Student: The target is the archaeal 50S ribosomal protein L14e: MVVERGRVCTKLLGREAGNICAITERVDKNFAMVVGPNVRKRRCNITHLELHDTKLELPDEASDDDFINELTKMIQ

The starting nanobody, numbered sequentially along its chain, is: EVQLVESGGGLVQAGGSLRLSCVASGITTGSLAGAWYRQPPGNERDWVATIFSKNTFYADSVKGRFTVSRDNAKNTLYLQMNSLEPEDTATYYCWDQLRQIWGQGTLVTVSS

Backbone model:
Amino acid sequence: MVVERGRVCTKLLGREAGNICAITERVDKNFAMVVGPNVRKRRCNITHLELHDTKLELPDEASDDDFINELTKMIQ
Amino acid sequence: EVQLVESGGGLVQAGGSLRLSCVASGITTGSLAGAWYRQPPGNERDWVATIFSKNTFYADSVKGRFTVSRDNAKNTLYLQMNSLEPEDTATYYCWDQLRQIWGQGTLVTVSS
């Protein structure tokens, strides 16, 4: 699975573990920014993410709220 | 309004099995987007398992012993717990990510 903007993931560790999120950008080889309906926007170690084979297809100008809305639709 | 009610908790000896249920009432659209958490006595609530679309995910401490599943027709989330250990003693909560609501919890006590 590619670590990229739009990649759907599940957080594996921390108090937000088990919650769905998506990568908004890759920060470096070890970290990515993530956001989700119950996941605060922050840097997350890529090894603490379970990457899914699903990618959100959103415009480049999409907001964090747009990502959250699409994730909410997906888990319905 | 949607409410989640857990059941199936109780006292079980180490090595035993238990199946928890979380029934959602008041769901009119969508499915239960569920996870299980647990709160051991005197500790913080920890994530246990999540069922997301076609996939399931587990905390390292329960992998291979616990299985999460759901029945969308019954709006019910399940947690099958096998090979229970005293460290699994906790109040278990279900969580609906879509609606951001918790159940009231069901107590599991594993005796040695």
């Amino acid at each position: 699975m590619v670590v990229e903007r739009g990649r759907v993931c599940t957080k594996l560790l921390g108090r937000e573990a088990g919650n769905i999120c998506a990568i908004t950008e890759r920060v470096d080889k070890n970290f990515a920014m993530v956001v989700g309906p119950n996941v605060r926007k922050r840097r997350c170690n890529i090894t603490h993410l379970e990457l899914h084979d699903t990618k959100l297809e959103l415009p480049d100008e999409a907001s964090d709220d747009d990502f959250i809305n699409e994730l909410t639709k997906m888990i319905q | 309004e949607v409410q989640l009610v857990e059941s199936g908790g109780g006292l079980v000896q180490a090595g035993g099995s238990l199946r928890l249920s979380c029934v959602a009432s008041g769901i009119t659209t969508g499915s239960l987007a569920g996870a299980w958490y647990r709160q051991p006595p005197g500790n913080e609530r920890d994530w246990v398992a999540t069922i997301f679309s076609k996939n399931t995910f587990y905390a390292d401490s329960v992998k291979g012993r616990f299985t999460v599943s759901r029945d969308n027709a019954k709006n019910t989330l399940y947690l099958q717990m096998n090979s229970l250990e005293p460290e699994d003693t906790a109040t278990y909560y279900c969580w609906d990510q879509l609606r951001q609501i918790w159940g009231q919890g069901t107590l599991v006590t594993v005796s040695s």

The structures and binding effects discussed here are all predictions, not measurements.

The first candidate carries F57H, in the binder's CDR2. Does it lose affinity for the target?

Tutor: No, predicted affinity is about the same. F57 rests against the target's T10, E50 and H52. Histidine offers a smaller, more polar ring, but it cannot be placed reliably, so whether it keeps those contacts is unclear. The starting sequence remains the working design.

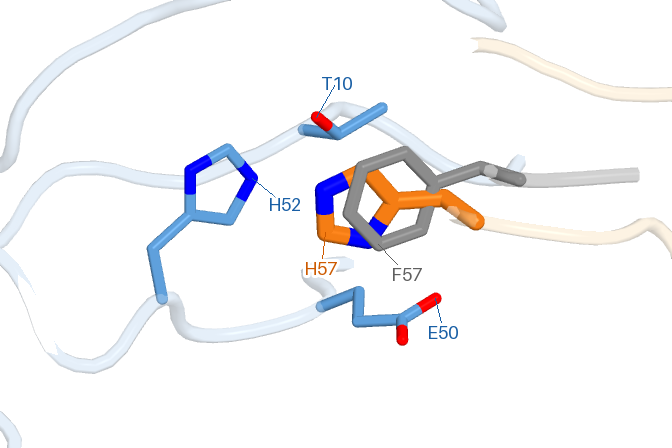
F57H beside target residues T10, E50 and H52, with the old side chain in gray, the new one in orange and the target's residues in blue. Here and below, any dashes link polar atoms that lie close in one sampled model; some don't hold up in repeat predictions, and the text doesn't count them.

Student: Does Q97L, in CDR3, leave the binder's affinity intact?

Tutor: No, predicted affinity drops. Q97 hydrogen-bonds to the backbone of the target's G18 and I20 and lies against N19, while its own backbone bonds to the target's N38. Leucine's position is uncertain, but its side chain cannot form hydrogen bonds, which probably explains the loss. Q97 stays.

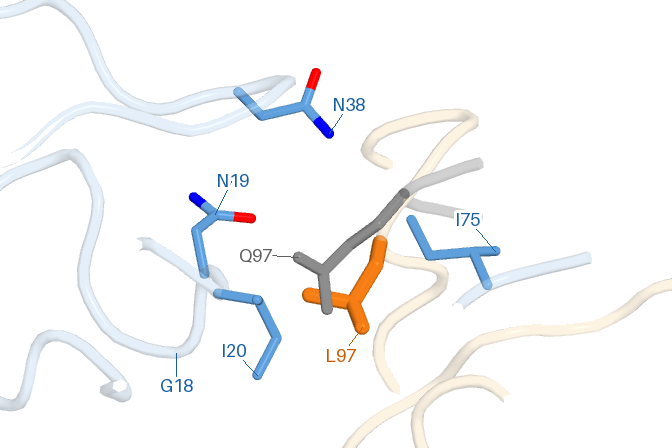
Q97L with target residues G18, N19, I20 and N38.

Student: How would you rate L98S, at the next CDR3 position?

Tutor: Harmful to binding, the predictions suggest, so it is dropped. L98 sits against T72, I75 and Q76 at the target's C-terminal end. There is no dependable placement for serine, but such a small, polar side chain would presumably cover that surface poorly.

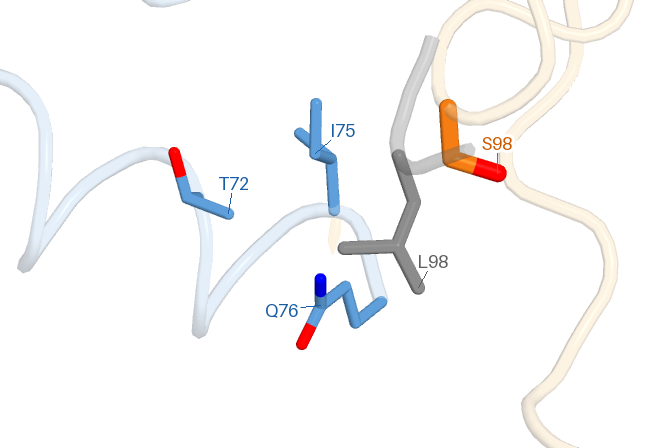
L98S with target residues T72, I75 and Q76.

Student: How's binding affected by Q100S, also in CDR3?

Tutor: It isn't, really, as modelled. Q100 both hydrogen-bonds to the target's N38 and leans on it. Serine keeps a hydrogen bond without the packing, which suggests the extra length adds little. The working design keeps Q100.

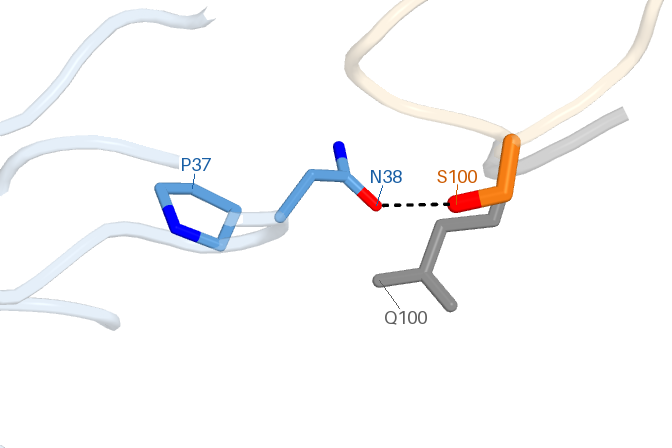
Q100S with target residues P37 and N38.

Student: Does the L98P candidate lose affinity?

Tutor: Yes, it is predicted to, and it is set aside. Proline cannot be located with confidence. Its compact ring may fall short of leucine's reach toward the target's T72, I75 and Q76, and it may also constrain the CDR3 backbone awkwardly.

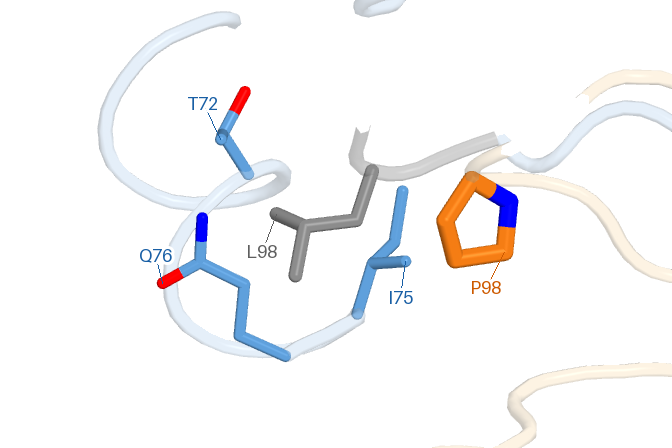
L98P with target residues T72, I75 and Q76.

Student: Does Q97S leave affinity intact?

Tutor: No, computed affinity falls, so glutamine stays. The new arrangement is uncertain. Serine can form hydrogen bonds, but it is probably too short to reach the target backbone at G18 and I20 as glutamine does.

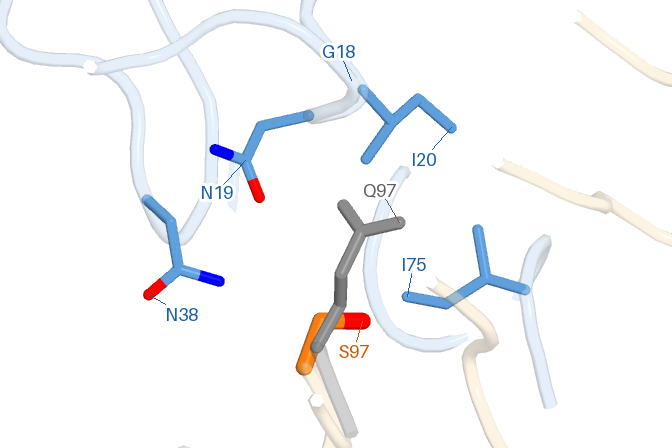
Q97S, overlaid on the earlier design's pose, with target residues G18, N19, I20 and N38.

Student: Rate Q97K as a change to binding.

Tutor: Most likely harmful, by prediction, and it is not kept. Lysine's contacts are unresolved. It has the length, but its charged tip only donates hydrogen bonds, whereas glutamine's amide both donates and accepts. That may make it a poor partner for the target backbone at G18 and I20.

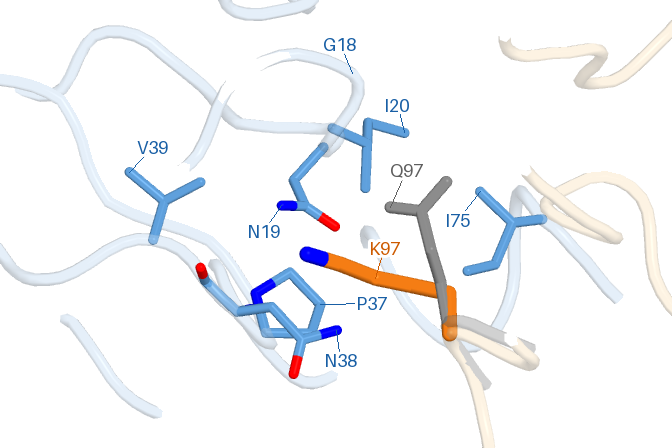
Q97K, overlaid on the earlier design's pose, with target residues including G18, N19, I20 and N38.

Student: And how's binding affected by Q97T?

Tutor: Negatively, in the prediction, again without a trustworthy geometry. Threonine is polar, but short and branched. Together, the substitutions here suggest that the target's G18 to I20 stretch needs both glutamine's reach and its amide. The working design is unchanged.

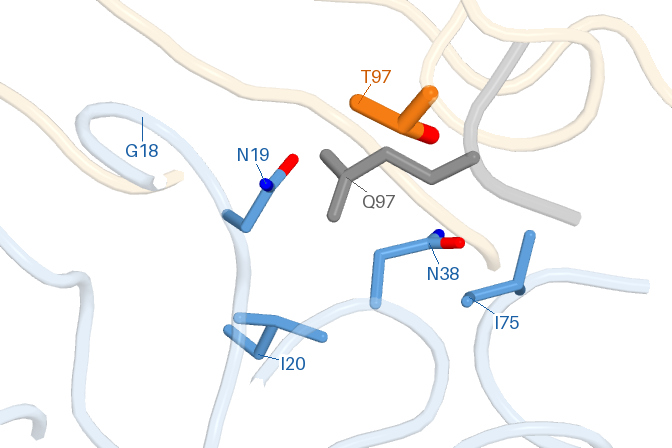
Q97T with target residues G18, N19, I20 and N38.

Student: Does the candidate with G30S, in CDR1, lose affinity?

Tutor: No, it gains predicted affinity, and G30S enters the working design. G30 has no consistent contact with the target, while serine just grazes the target's I75 and Q76. So light a touch hardly explains the gain. Replacing a flexible glycine may also steady the loop.

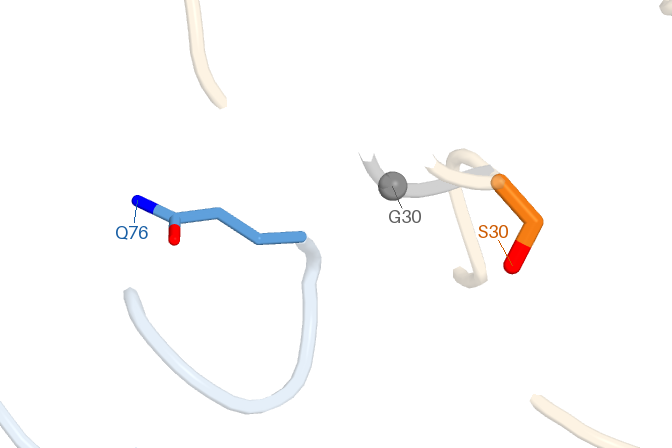
G30S near target residue Q76, with the old binder overlaid on the new pose.

Student: Does L32D, in the same loop, leave affinity intact?

Tutor: Yes, modelled affinity is intact. The binder's L32 forms a backbone-to-backbone hydrogen bond with the target's I75. Aspartate keeps it and adds some packing against I75. A main-chain bond needs no particular side chain, which may be why such different chemistry is tolerated. With no clear gain, L32 stays.

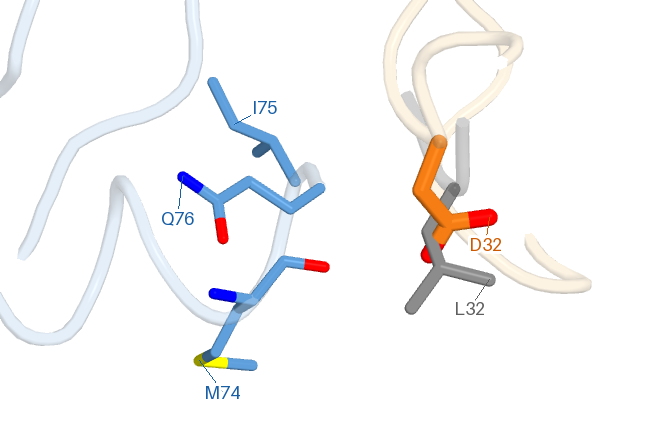
L32D with target residues M74, I75 and Q76.

Student: How would you rate L98F?

Tutor: Beneficial, most likely, and by a large predicted margin. In the working design as now modelled, L98 rests only on the target's Q76. Phenylalanine instead settles against P37 and the helix residues L71, T72 and I75, a largely hydrophobic patch that a broad ring seems to fill better.

Elsewhere, the binder's S31 gains a hydrogen bond to the backbone of target I75, its Y37 bonds to target N19, and its W95 meets target N38. L98F is carried forward alongside G30S.

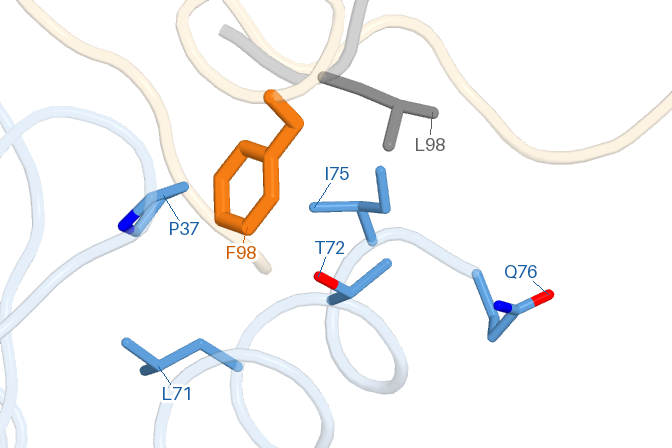
L98F with target residues P37, L71, T72, I75 and Q76.

Student: How's binding affected by N55T, in CDR2?

Tutor: Negatively, with a large predicted loss. N55 only brushes the target's H52 and D53, and threonine makes no lasting contact. That small difference does not account for so large an effect. Asparagine may support a loop shape that branched threonine disfavors, but this is conjecture. N55 stays.

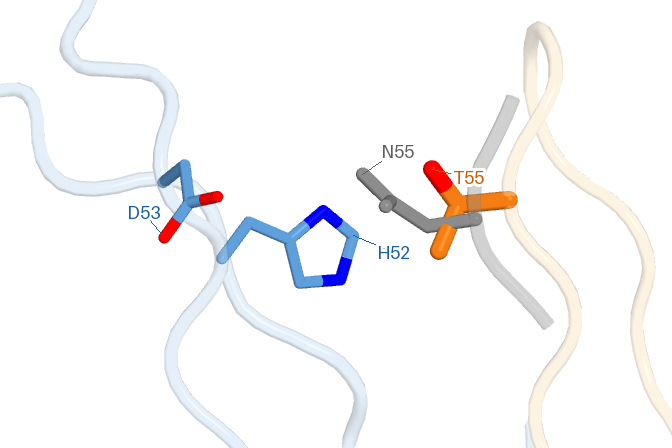
N55T with target residues H52 and D53.

Student: Does the candidate with W95S, in CDR3, lose affinity?

Tutor: No, it is predicted to gain affinity, and it becomes the working design. W95 hydrogen-bonds to the target's N19 and lies against N38, whereas serine has no stable contact with the target.

Other contacts shift. The binder's T50 and F98 now reach target I20, and Q97 gains a hydrogen bond to the backbone of target G18. Meanwhile, binder A33 leaves target I75, binder Y37 loses its bond to the backbone of target A17, and Q97 stops packing against I20. Removing the bulky ring may let the neighbors seat better.

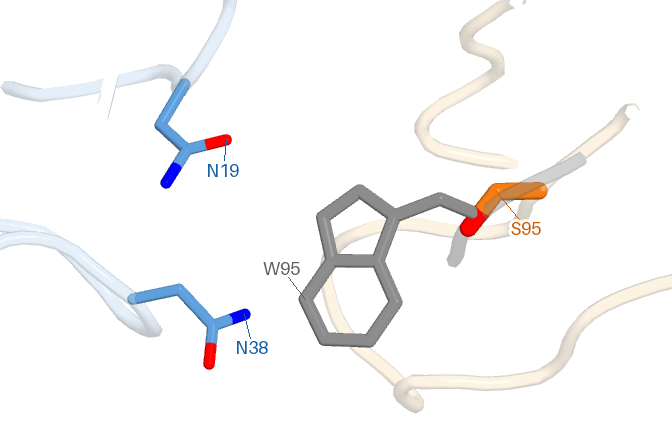
W95S with target residues N19 and N38.

Student: Does S31N, in CDR1, leave affinity intact?

Tutor: Yes, it is expected to hold about level. S31 hydrogen-bonds to the backbone of the target's I75, while asparagine only skims I75 and Q76. That bond therefore seems dispensable, though nothing is gained and S31 remains.

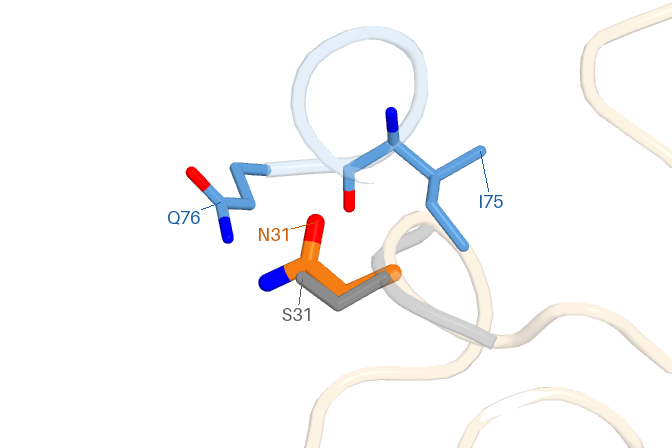
S31N with target residues I75 and Q76.

Student: Rate F57V as a change to binding.

Tutor: Beneficial, according to the prediction, so it joins the working design. Valine keeps phenylalanine's contacts with the target's T10 and E50 but gives up H52, against which the binder's N55 now rests. A compact hydrophobic group appears sufficient here, and may leave room for CDR2 to settle. The earlier neutral result with histidine also suggests that phenylalanine is not essential.

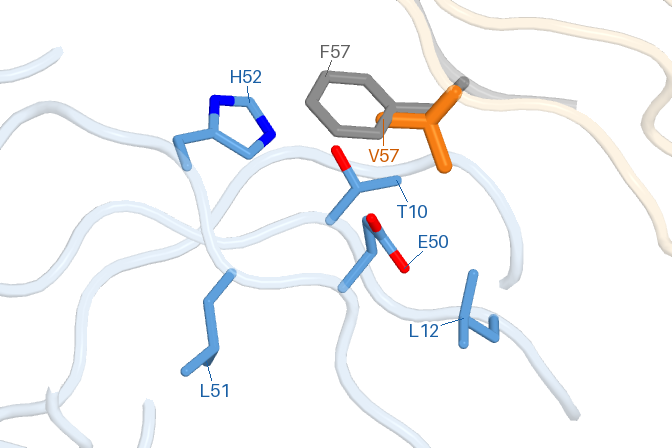
F57V with target residues including T10, E50 and H52.

Student: How's binding affected by S53E, also in CDR2?

Tutor: Hardly at all, as computed. S53 lies at the fringe of the target's M74 and I75, and glutamate makes fuller contact with M74. Bringing a charge near that nonpolar surface may offset the extra packing. The substitution is not adopted.

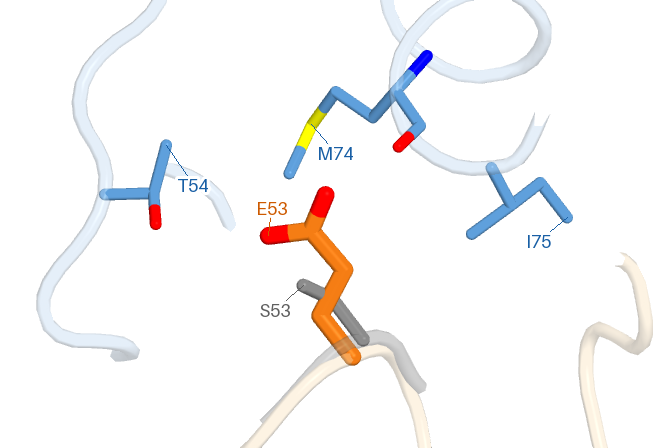
S53E with target residues T54, M74 and I75.

Student: Does the candidate with F52G, next door in CDR2, lose affinity?

Tutor: Yes, a great deal of predicted affinity is lost. The binder's F52 nestles among the target's V8, I20, H52, M74 and I75, where strands and a helix form a mostly hydrophobic surface. The variant's bound arrangement is uncertain, but glycine has no side chain to fill that space. F52 stays.

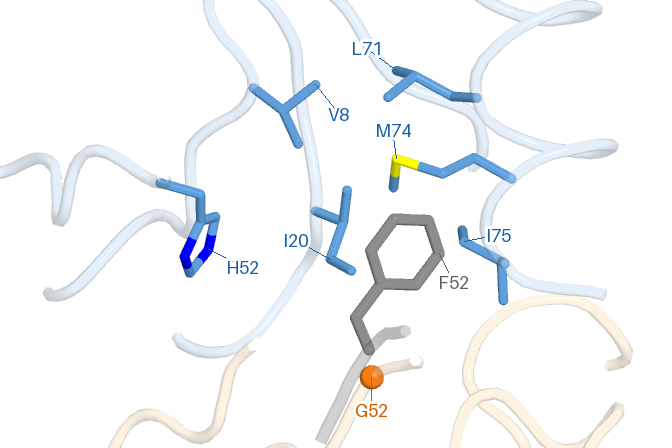
F52G with target residues including V8, I20, H52, M74 and I75.

Student: Does N55E leave affinity intact?

Tutor: No, predicted affinity drops, so N55 is retained. Asparagine rests against the target's H52. Glutamate keeps that contact and adds hydrogen bonds to H52 and the backbone of D53. Elsewhere, binder Q97 regains packing against target I20, while binder S31 loses its bond to target I75.

These contacts do not readily explain the decline, especially as S31N gives up the same bond harmlessly. As with threonine, the loop may simply favor asparagine.

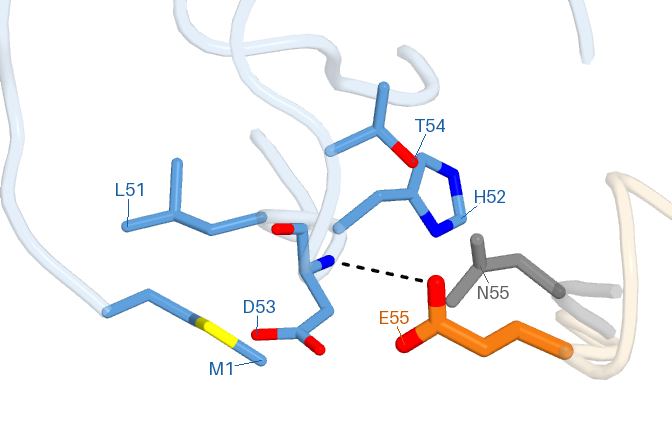
N55E with target residues including H52, D53 and T54.

Student: Which design comes out best overall?

Tutor: The one combining G30S, F57V, W95S and L98F. It is predicted to bind far better than the start, with a confidently modelled interface. Its sequence is: EVQLVESGGGLVQAGGSLRLSCVASGITTSSLAGAWYRQPPGNERDWVATIFSKNTVYADSVKGRFTVSRDNAKNTLYLQMNSLEPEDTATYYCSDQFRQIWGQGTLVTVSS

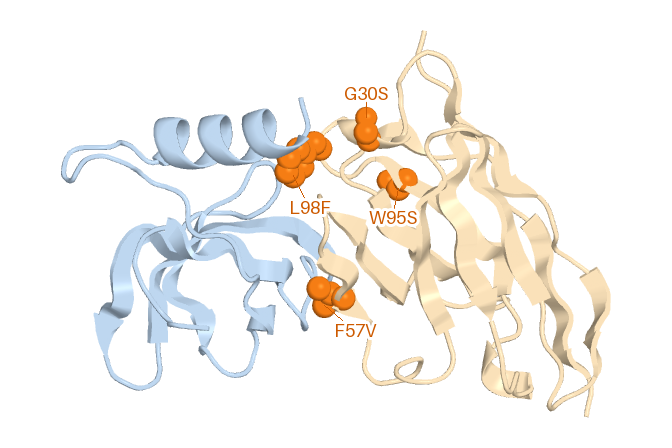
The whole final complex, with the target in pale blue, the binder in pale orange and the side chains changed by G30S, F57V, W95S and L98F as orange spheres.

Student: So what does this target want from a binder?

Tutor: The predictions favor aromatic rings at binder positions 52 and 98, covering the hydrophobic surface around the target's I20 and I75. They favor glutamine at 97, bonding to the target backbone at G18 and I20, and asparagine at 55, beside target H52. The binder's framework W47 covers target T10, L12, A17 and G18, and its T50 bonds to the G18 backbone, though neither is tested by substitution.

Around that core, they prefer valine to phenylalanine at 57, serine to tryptophan at 95, and serine to glycine at 30. Binder positions 31, 32, 53 and 100 each tolerate the substitution tried.

They argue against stripping the ring from 52, placing serine or proline at 98, and replacing Q97 or N55, even when a replacement appears to add hydrogen bonds.